# Side-chain changes in a minibinder designed against TsaE

The target is the bacterial tRNA threonylcarbamoyladenosine biosynthesis protein TsaE.

Target sequence: MFSTVTQNPEATKQVGKNLGQNLSPGSIVALTGELGSGKTTLVQGIGQGLRIESLIKSPSFVIINEYDGPLPLYHFDLYRLNNAEEILCLGYEEYFYEKRGVVVIEWAKKIKDFLPKEYLEINLKIVDLSKRKISGQAHGVRYREVFEEMGRLFCSC

Starting binder sequence: MNFEEIKRFLRQFANSGGEDITIRRLADVPIKAKNEEEARKALEKMLEKIEKELAKVMEDLPGYEIEFTLQVVKDSKGNYKLVLSIRLKKK

Predicted structure:
Amino acid sequence: MFSTVTQNPEATKQVGKNLGQNLSPGSIVALTGELGSGKTTLVQGIGQGLRIESLIKSPSFVIINEYDGPLPLYHFDLYRLNNAEEILCLGYEEYFYEKRGVVVIEWAKKIKDFLPKEYLEINLKIVDLSKRKISGQAHGVRYREVFEEMGRLFCSC
Amino acid sequence: MNFEEIKRFLRQFANSGGEDITIRRLADVPIKAKNEEEARKALEKMLEKIEKELAKVMEDLPGYEIEFTLQVVKDSKGNYKLVLSIRLKKK
Repeated sequence: MFSTVTQNPEATKQVGKNLGQNLSPGSIVALTGELGSGKTTLVQGIGQGLRIESLIKSPSFVIINEYDGPLPLYHFDLYRLNNAEEILCLGYEEYFYEKRGVVVIEWAKKIKDFLPKEYLEINLKIVDLSKRKISGQAHGVRYREVFEEMGRLFCSC
Repeated sequence: MNFEEIKRFLRQFANSGGEDITIRRLADVPIKAKNEEEARKALEKMLEKIEKELAKVMEDLPGYEIEFTLQVVKDSKGNYKLVLSIRLKKK
């Protein structure tokens, strides 16, 4: 398990950048946390780590954004998903299993039963106005090295 | 949903130097789409509207190409939905 407290949005983005630098084709990152906890800020950082030069936003009307780059980013924002089965209509399996890029999912609990056995879970909690607690848990062995590298960079012992 | 929000987003992406993005969303088919034929009629109406709205974006962004697809899908409860994908790509 990985855990750190960030002091401001730029620190949250830096955590995302370091995470993105350690991801590979077919990586799946599931984000959880309440509205305003910094999930999209973290995704912006992940995009920087993947060398995505495009503006990353999560407008409420879009469910999937595909950002091109050296390692493409498939950003899911499930906030407005009415039920988990709607993800089937969107063809999510192509993104999860063809190993072309990195999948990052905001509000991932909405499709918990559709998540693969192996994924990286990241929870964000609001500590105060500017501070966020970022906690990571690896599901399966695939993300062990990512988890160890993040622990070295952001020790919270 | 509101095409003005979609157009604003695409313009913002292009103006920020973005080169290639695809967005996907769901839309409900009208209440009277009880079968595939009615769903296809809803598709045709939506295609015409999308083409008109995206033409306005294309006029503002001559260095970009816009492609879209609109698919009719049936969910697990038997309801028809429209899936819209829009790709904006720098020439």

All structures and outcomes described here are computed predictions, and none has been checked by experiment.

## Candidate 1: E5K

In the binder's first helix, E5 rests against the target's F61, and lysine reverses its charge. The calculation strongly disfavors the change, so the starting design remains the parent sequence. The model can no longer place the binder reliably, leaving no new contacts to inspect. One possible reason is that a positive charge is unwelcome near the target loop that carries K57.

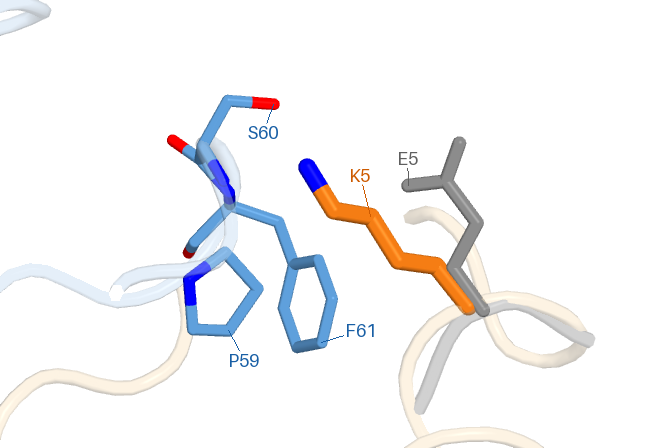
E5K is laid onto the parent's pose, with the old side chain in gray, the new one in orange, and target residues P59, S60 and F61 in blue. These views use one predicted model apiece and draw its polar contacts as dashes; the description keeps to bonds found in a majority of the models.

## Candidate 2: Q12E

Farther along the same helix, Q12 hydrogen-bonds to the target's K57. Glutamate, similar in shape but negatively charged, is predicted to improve binding. The hydrogen bond becomes a salt bridge with K57, and the likely benefit is added electrostatic attraction without extra bulk. Q12E joins the parent sequence.

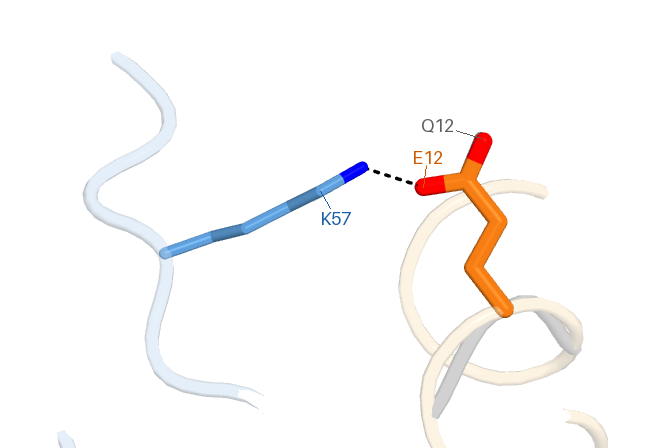
Q12E is shown with the target's K57.

## Candidate 3: E5R and K81E

Two binder charges are reversed together: E5, which lies against target F61, and K81 in the third strand, which forms a salt bridge with target E86. This candidate is much less likely to bind, by the model, and is dropped. No dependable bound arrangement emerges. E81 could repel the target's E86, and R5 repeats the positive charge of E5K, but their effects cannot be separated.

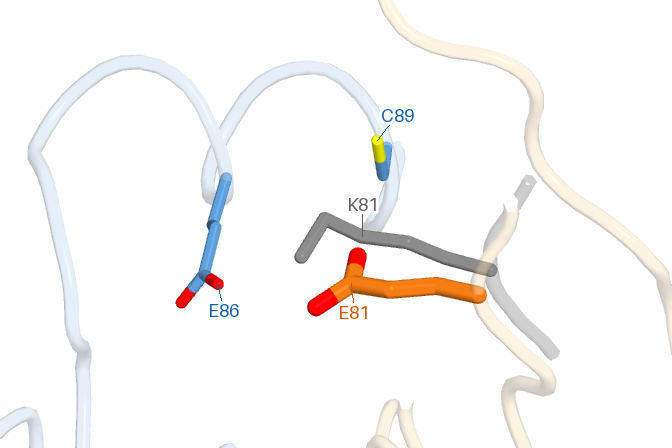
K81E is overlaid on the parent's pose beside target residues E86 and C89.

## Candidate 4: E5M and F9Y

Both changes fall in the first helix, where E5 touches target F61 and F9 sits against target P59 and F61. The pair is expected to make a far weaker binder, and neither change is kept. Again the binder's placement is uncertain. Methionine is neutral, so added positive charge cannot be the explanation here. Losing the carboxylate may matter, or the tyrosine hydroxyl may fit poorly against the loop.

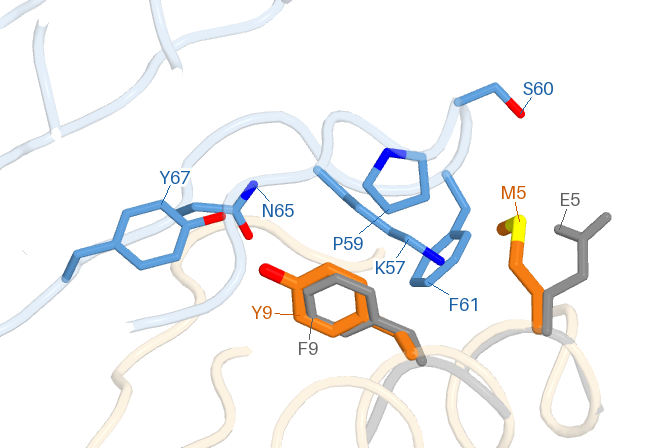
F9Y and E5M are superimposed on the parent's pose, with target residues including P59, S60 and F61.

## Candidate 5: V73G

V73, in the binder's second strand, leans on the target's C89, and glycine removes its side chain altogether. The change is favored by the calculation and carried forward. G73 only grazes C89, while the binder's K81 now settles against that cysteine. Glycine usually costs a strand some stability, but here the freed space may let the lysine's long aliphatic stem approach the target helix.

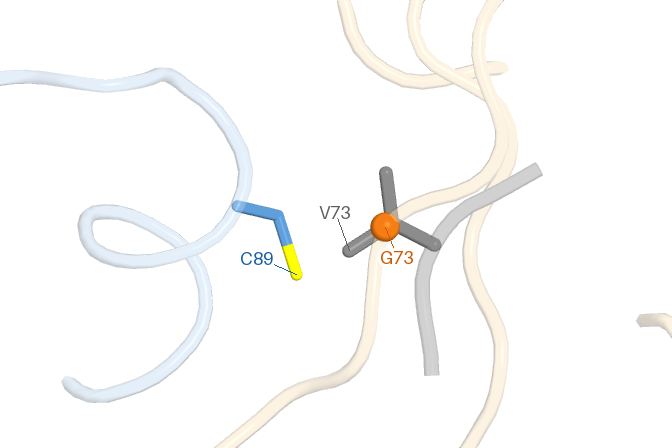
V73G appears next to the target's C89.

## Candidate 6: D75G and K81I

The binder's D75 makes glancing contact with target E85 and C89, while its K81 pairs with target E86 and lies along C89. Replacing them with glycine and isoleucine leaves predicted binding about the same, so the parent sequence stands.

G75 has no persistent partner. I81 contacts E86 and C89 without a salt bridge, and the binder's R24 loses its packing against target I64. Nonpolar contact, or removing an aspartate near an acidic helix, may offset the lost charge pair.

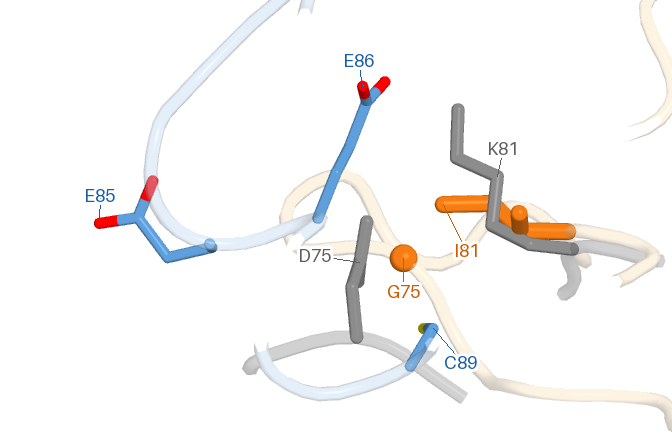
K81I and D75G are shown with target residues E85, E86 and C89.

## Candidate 7: R24H

R24, in the binder's first strand, makes main-chain hydrogen bonds with target I63 and I64. It also lies against target I64 and L90 and hydrogen-bonds to the L90 backbone. Histidine here is predicted to impair binding severely, and arginine stays. The model finds no trustworthy complex. Since histidine could make the same main-chain bonds, the loss probably reflects the arginine side chain's reach, its charge, or both.

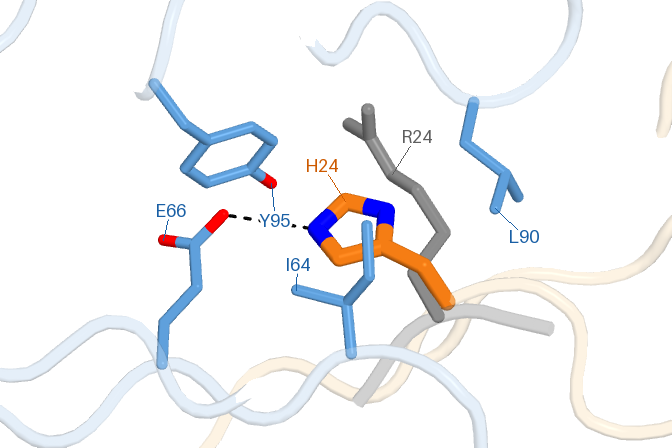
R24H is placed on the parent's pose among target residues I64, E66, L90 and Y95.

## Candidate 8: T22V and R25S

On the same binder strand, T22 touches target E66 and pairs with its backbone, while R25 rests on target F61. With valine and serine in their places, the candidate is expected to be a stronger binder and becomes the parent sequence.

V22 keeps both interactions with E66, and S25 hydrogen-bonds to the F61 backbone. The binder's F9 shifts from target F61 to K57, while its D20 and R24 lose packing against target D68 and I64, respectively. Valine's good fit in a strand may help, as may removing a bulky cation beside the target loop, but neither change is tested alone.

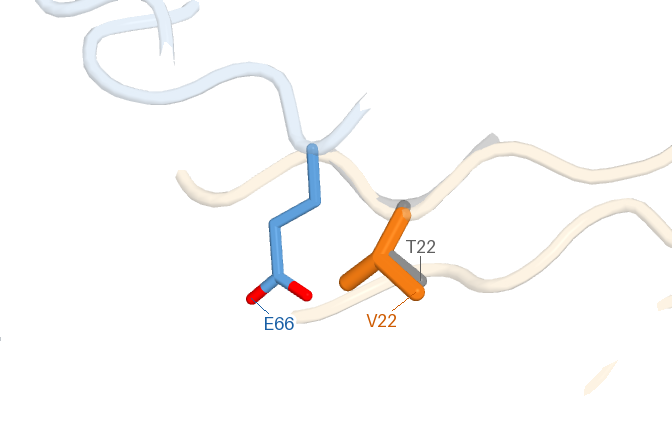
T22V is shown alongside the target's E66.

## Candidate 9: Q71R

Q71, in the binder's second strand, has no lasting contact with the target. The calculation is essentially indifferent to arginine here, and the change is not kept. R71 reaches the backbone of target C89 with a hydrogen bond, and the binder's R24 gains a salt bridge to target E66. These bonds may only repay the cost of desolvating and ordering flexible charged side chains.

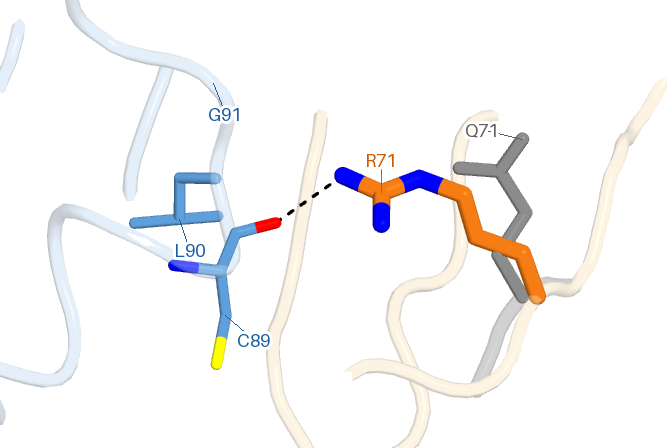
Q71R is drawn with target residues C89, L90 and G91.

## Candidate 10: S25A

Alanine removes the hydroxyl from the binder's S25, a residue that hydrogen-bonds to the backbone of target F61. Predicted binding hardly moves, and the parent sequence retains serine. A25 brushes target F61, V62 and I63, and the binder's R24 regains its packing against target I64. The serine's hydrogen bond therefore looks dispensable, which suggests that the gain in candidate 8 owes more to losing R25 or adding V22.

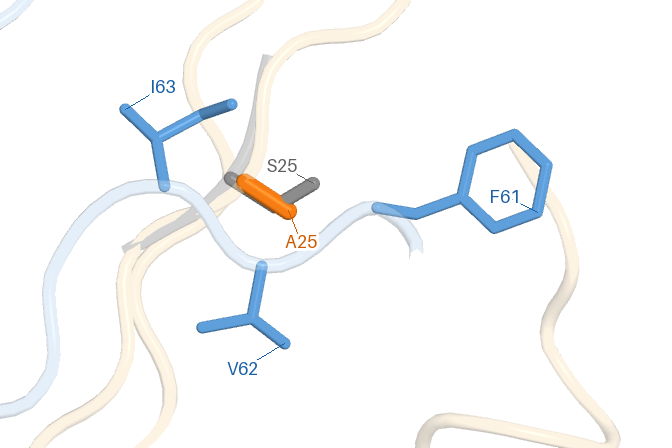
S25A is seen with target residues F61, V62 and I63.

## Candidate 11: D20H and D75A

Two binder aspartates are replaced. D20, in the first strand, sits close to the similarly charged target D68, and D75 now skims target N83 and C89. By the model, this candidate is more likely to bind, and both changes enter the parent sequence.

H20 lies against D68 and hydrogen-bonds to it, while A75 contacts target E86. The binder's R24 gives up its bond to the target's L90 backbone but gains packing on I64 and a salt bridge with E66. Binder L26 loses contact with E86. Relief of repulsion from an acidic surface is a plausible reason, though either change could contribute most of it.

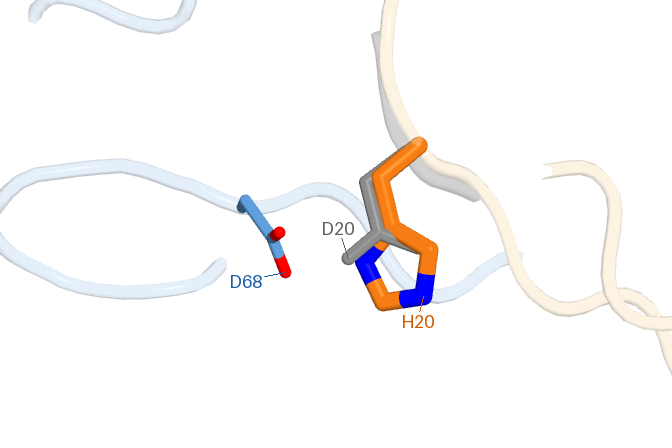
D20H is shown beside the target's D68.

## Candidate 12: L70I

L70, a second-strand binder residue with no regular target partner, is exchanged for its isomer isoleucine. The model rates the two sequences about equally, so leucine stays. I70 also makes no sustained contact, as one might expect of a conservative change outside the interface.

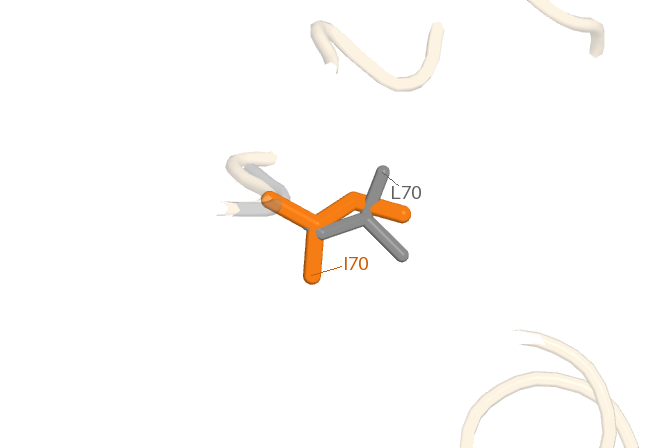
L70I is shown with no target residue near enough to draw.

## Candidate 13: F13W

F13, in the binder's first helix, nestles against target S54 and Y67. The larger tryptophan is neither favored nor disfavored, and it is not adopted. W13 keeps the contact with S54 but exchanges Y67 for target L55. One hydrophobic contact seems to substitute for another, suggesting some latitude in ring size.

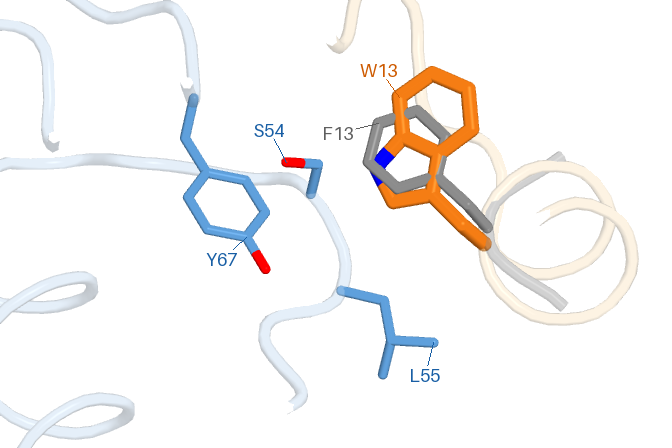
F13W appears with target residues S54, L55 and Y67.

## Candidate 14: D28R and S76R

Arginines replace D28, a binder loop residue that just reaches target N82, and S76, a second-strand residue with no stable target contact. Together they are predicted to impair binding, and both are discarded.

R28 forms a salt bridge with target E86 and a hydrogen bond to the target's R80 backbone, while R76 finds no partner. Binder I6 and L26 gain contacts with target F61 and E86, but binder N2, F13 and A75 lose theirs with F61, Y67 and E86, respectively. Such scattered shifts suggest that the new bonds come at the price of a poorer overall fit.

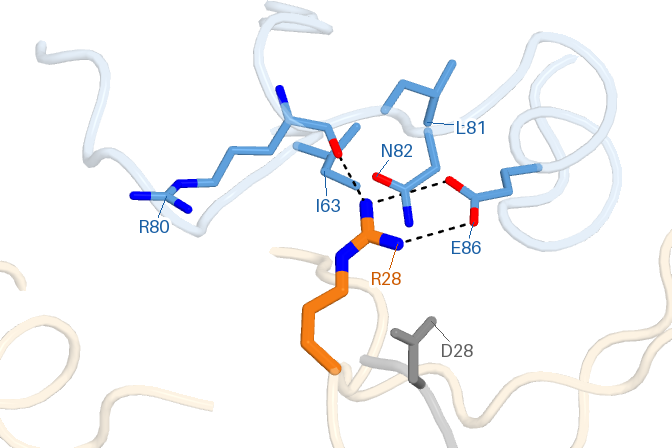
D28R is shown with target residues including R80, N82 and E86.

## Candidate 15: S16L

S16, in the binder's first helix, lightly touches target L55, and leucine offers a larger nonpolar surface. The result is expected to be a weaker binder, so serine remains. L16 does settle against L55, but the binder's F13 loses its contact with target Y67. The added bulk may displace the helix. F13W gives up Y67 without penalty, however, so that lost contact is an incomplete explanation.

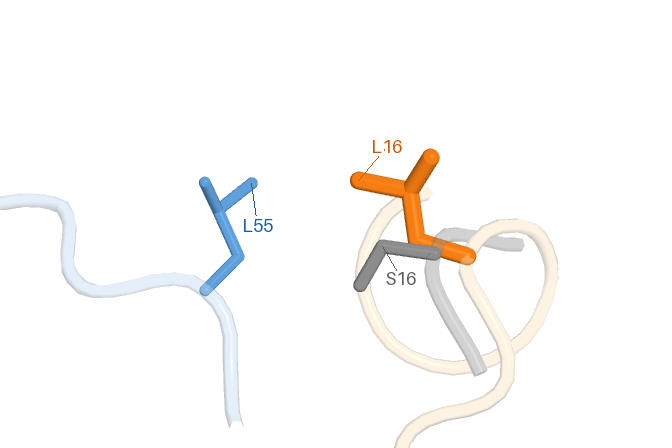
S16L is drawn next to the target's L55.

## Candidate 16: F9Q and K91Q

The binder's F9 now lies against target K57 and P59, whereas its terminal K91 has no consistent target contact. Changing both to glutamine is disfavored by the calculation, and the parent sequence is unchanged. Q9 keeps P59 but loses K57, and the binder's E5 loses a hydrogen bond to target S60. Removal of the aromatic ring is the likelier cause, although an effect of K91Q is not excluded.

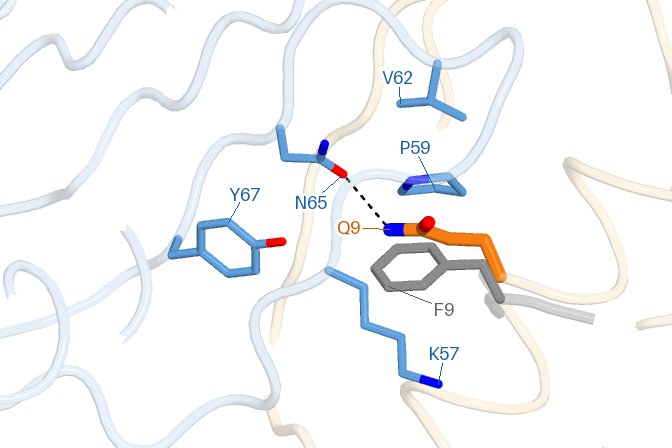
F9Q is shown among target residues K57, P59, V62, N65 and Y67.

## Candidate 17: F9Q and I23V

Glutamine again replaces the binder's F9, which contacts target K57 and P59, while valine shortens I23, a first-strand residue resting on target V62. The model makes this pair less likely to bind, and it is set aside.

Q9 hydrogen-bonds to the P59 backbone, and both Q9 and V23 touch V62. Binder I21 gains contact with target N65, and binder R24 trades its salt bridge with E66 for packing and a hydrogen bond at target L90. The bond from binder E5 to target S60 is lost again. The shared change points toward F9Q, perhaps because an amide cannot replace the ring's broad surface, but it is never tested alone.

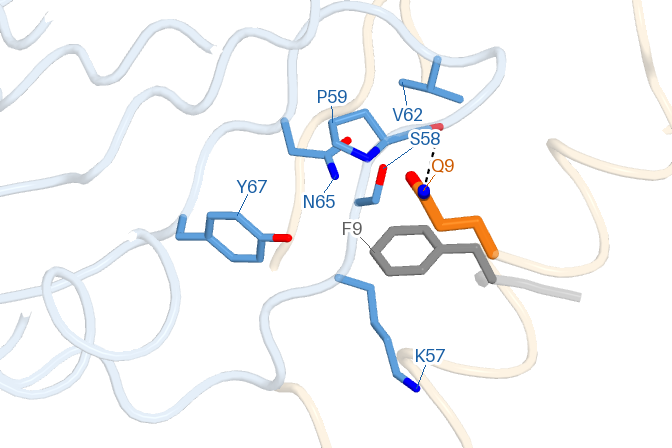
F9Q appears with target residues including K57, S58, P59 and V62.

## What the predictions favor against TsaE

The best design is candidate 11, which carries Q12E, D20H, T22V, R25S, V73G and D75A. It is expected to be a far stronger binder than the starting design, and its interface is modelled with confidence.

Final binder sequence: MNFEEIKRFLREFANSGGEHIVIRSLADVPIKAKNEEEARKALEKMLEKIEKELAKVMEDLPGYEIEFTLQVGKASKGNYKLVLSIRLKKK

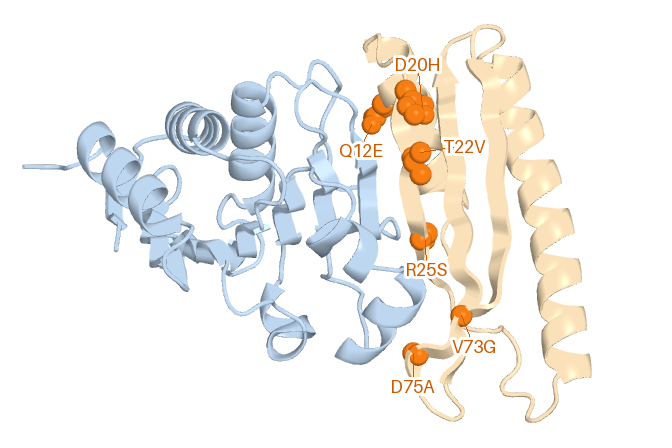
The final complex is shown with the target in pale blue, the binder in pale orange, and side chains that differ from the start as orange spheres.

The predictions favor a binder strand that pairs with the target's own, with V22 and R24 bonding to the main chain of target E66, I63 and I64. Position 24 appears to need a long, positive side chain, here reaching target E66 and Y95. Nonpolar binder residues I21, I23 and L26 cover target Y67, V62, I63 and L90. Valine at 22 is favored together with a small residue at 25, where serine and alanine serve about equally.

Along the target loop from S54 to F61, the model prefers a binder helix with glutamate at 5, a glutamate at 12 to pair with K57, and aromatic rings at 9 and 13. Opposite target E86 and C89, it favors glycine at binder position 73, with K81 and V83 supplying contact. Replacing the aspartates at 20 and 75, both near target acids, is favored as a pair.

The clearest things to avoid, by these predictions, are a positive charge at binder position 5, histidine at 24 and leucine at 16. More polar residues at 9 and the arginines at 28 and 76 are also suspect, though they appear only in paired changes. An added hydrogen bond or salt bridge does not by itself promise better predicted binding, so each should be weighed against what shifts elsewhere in the interface.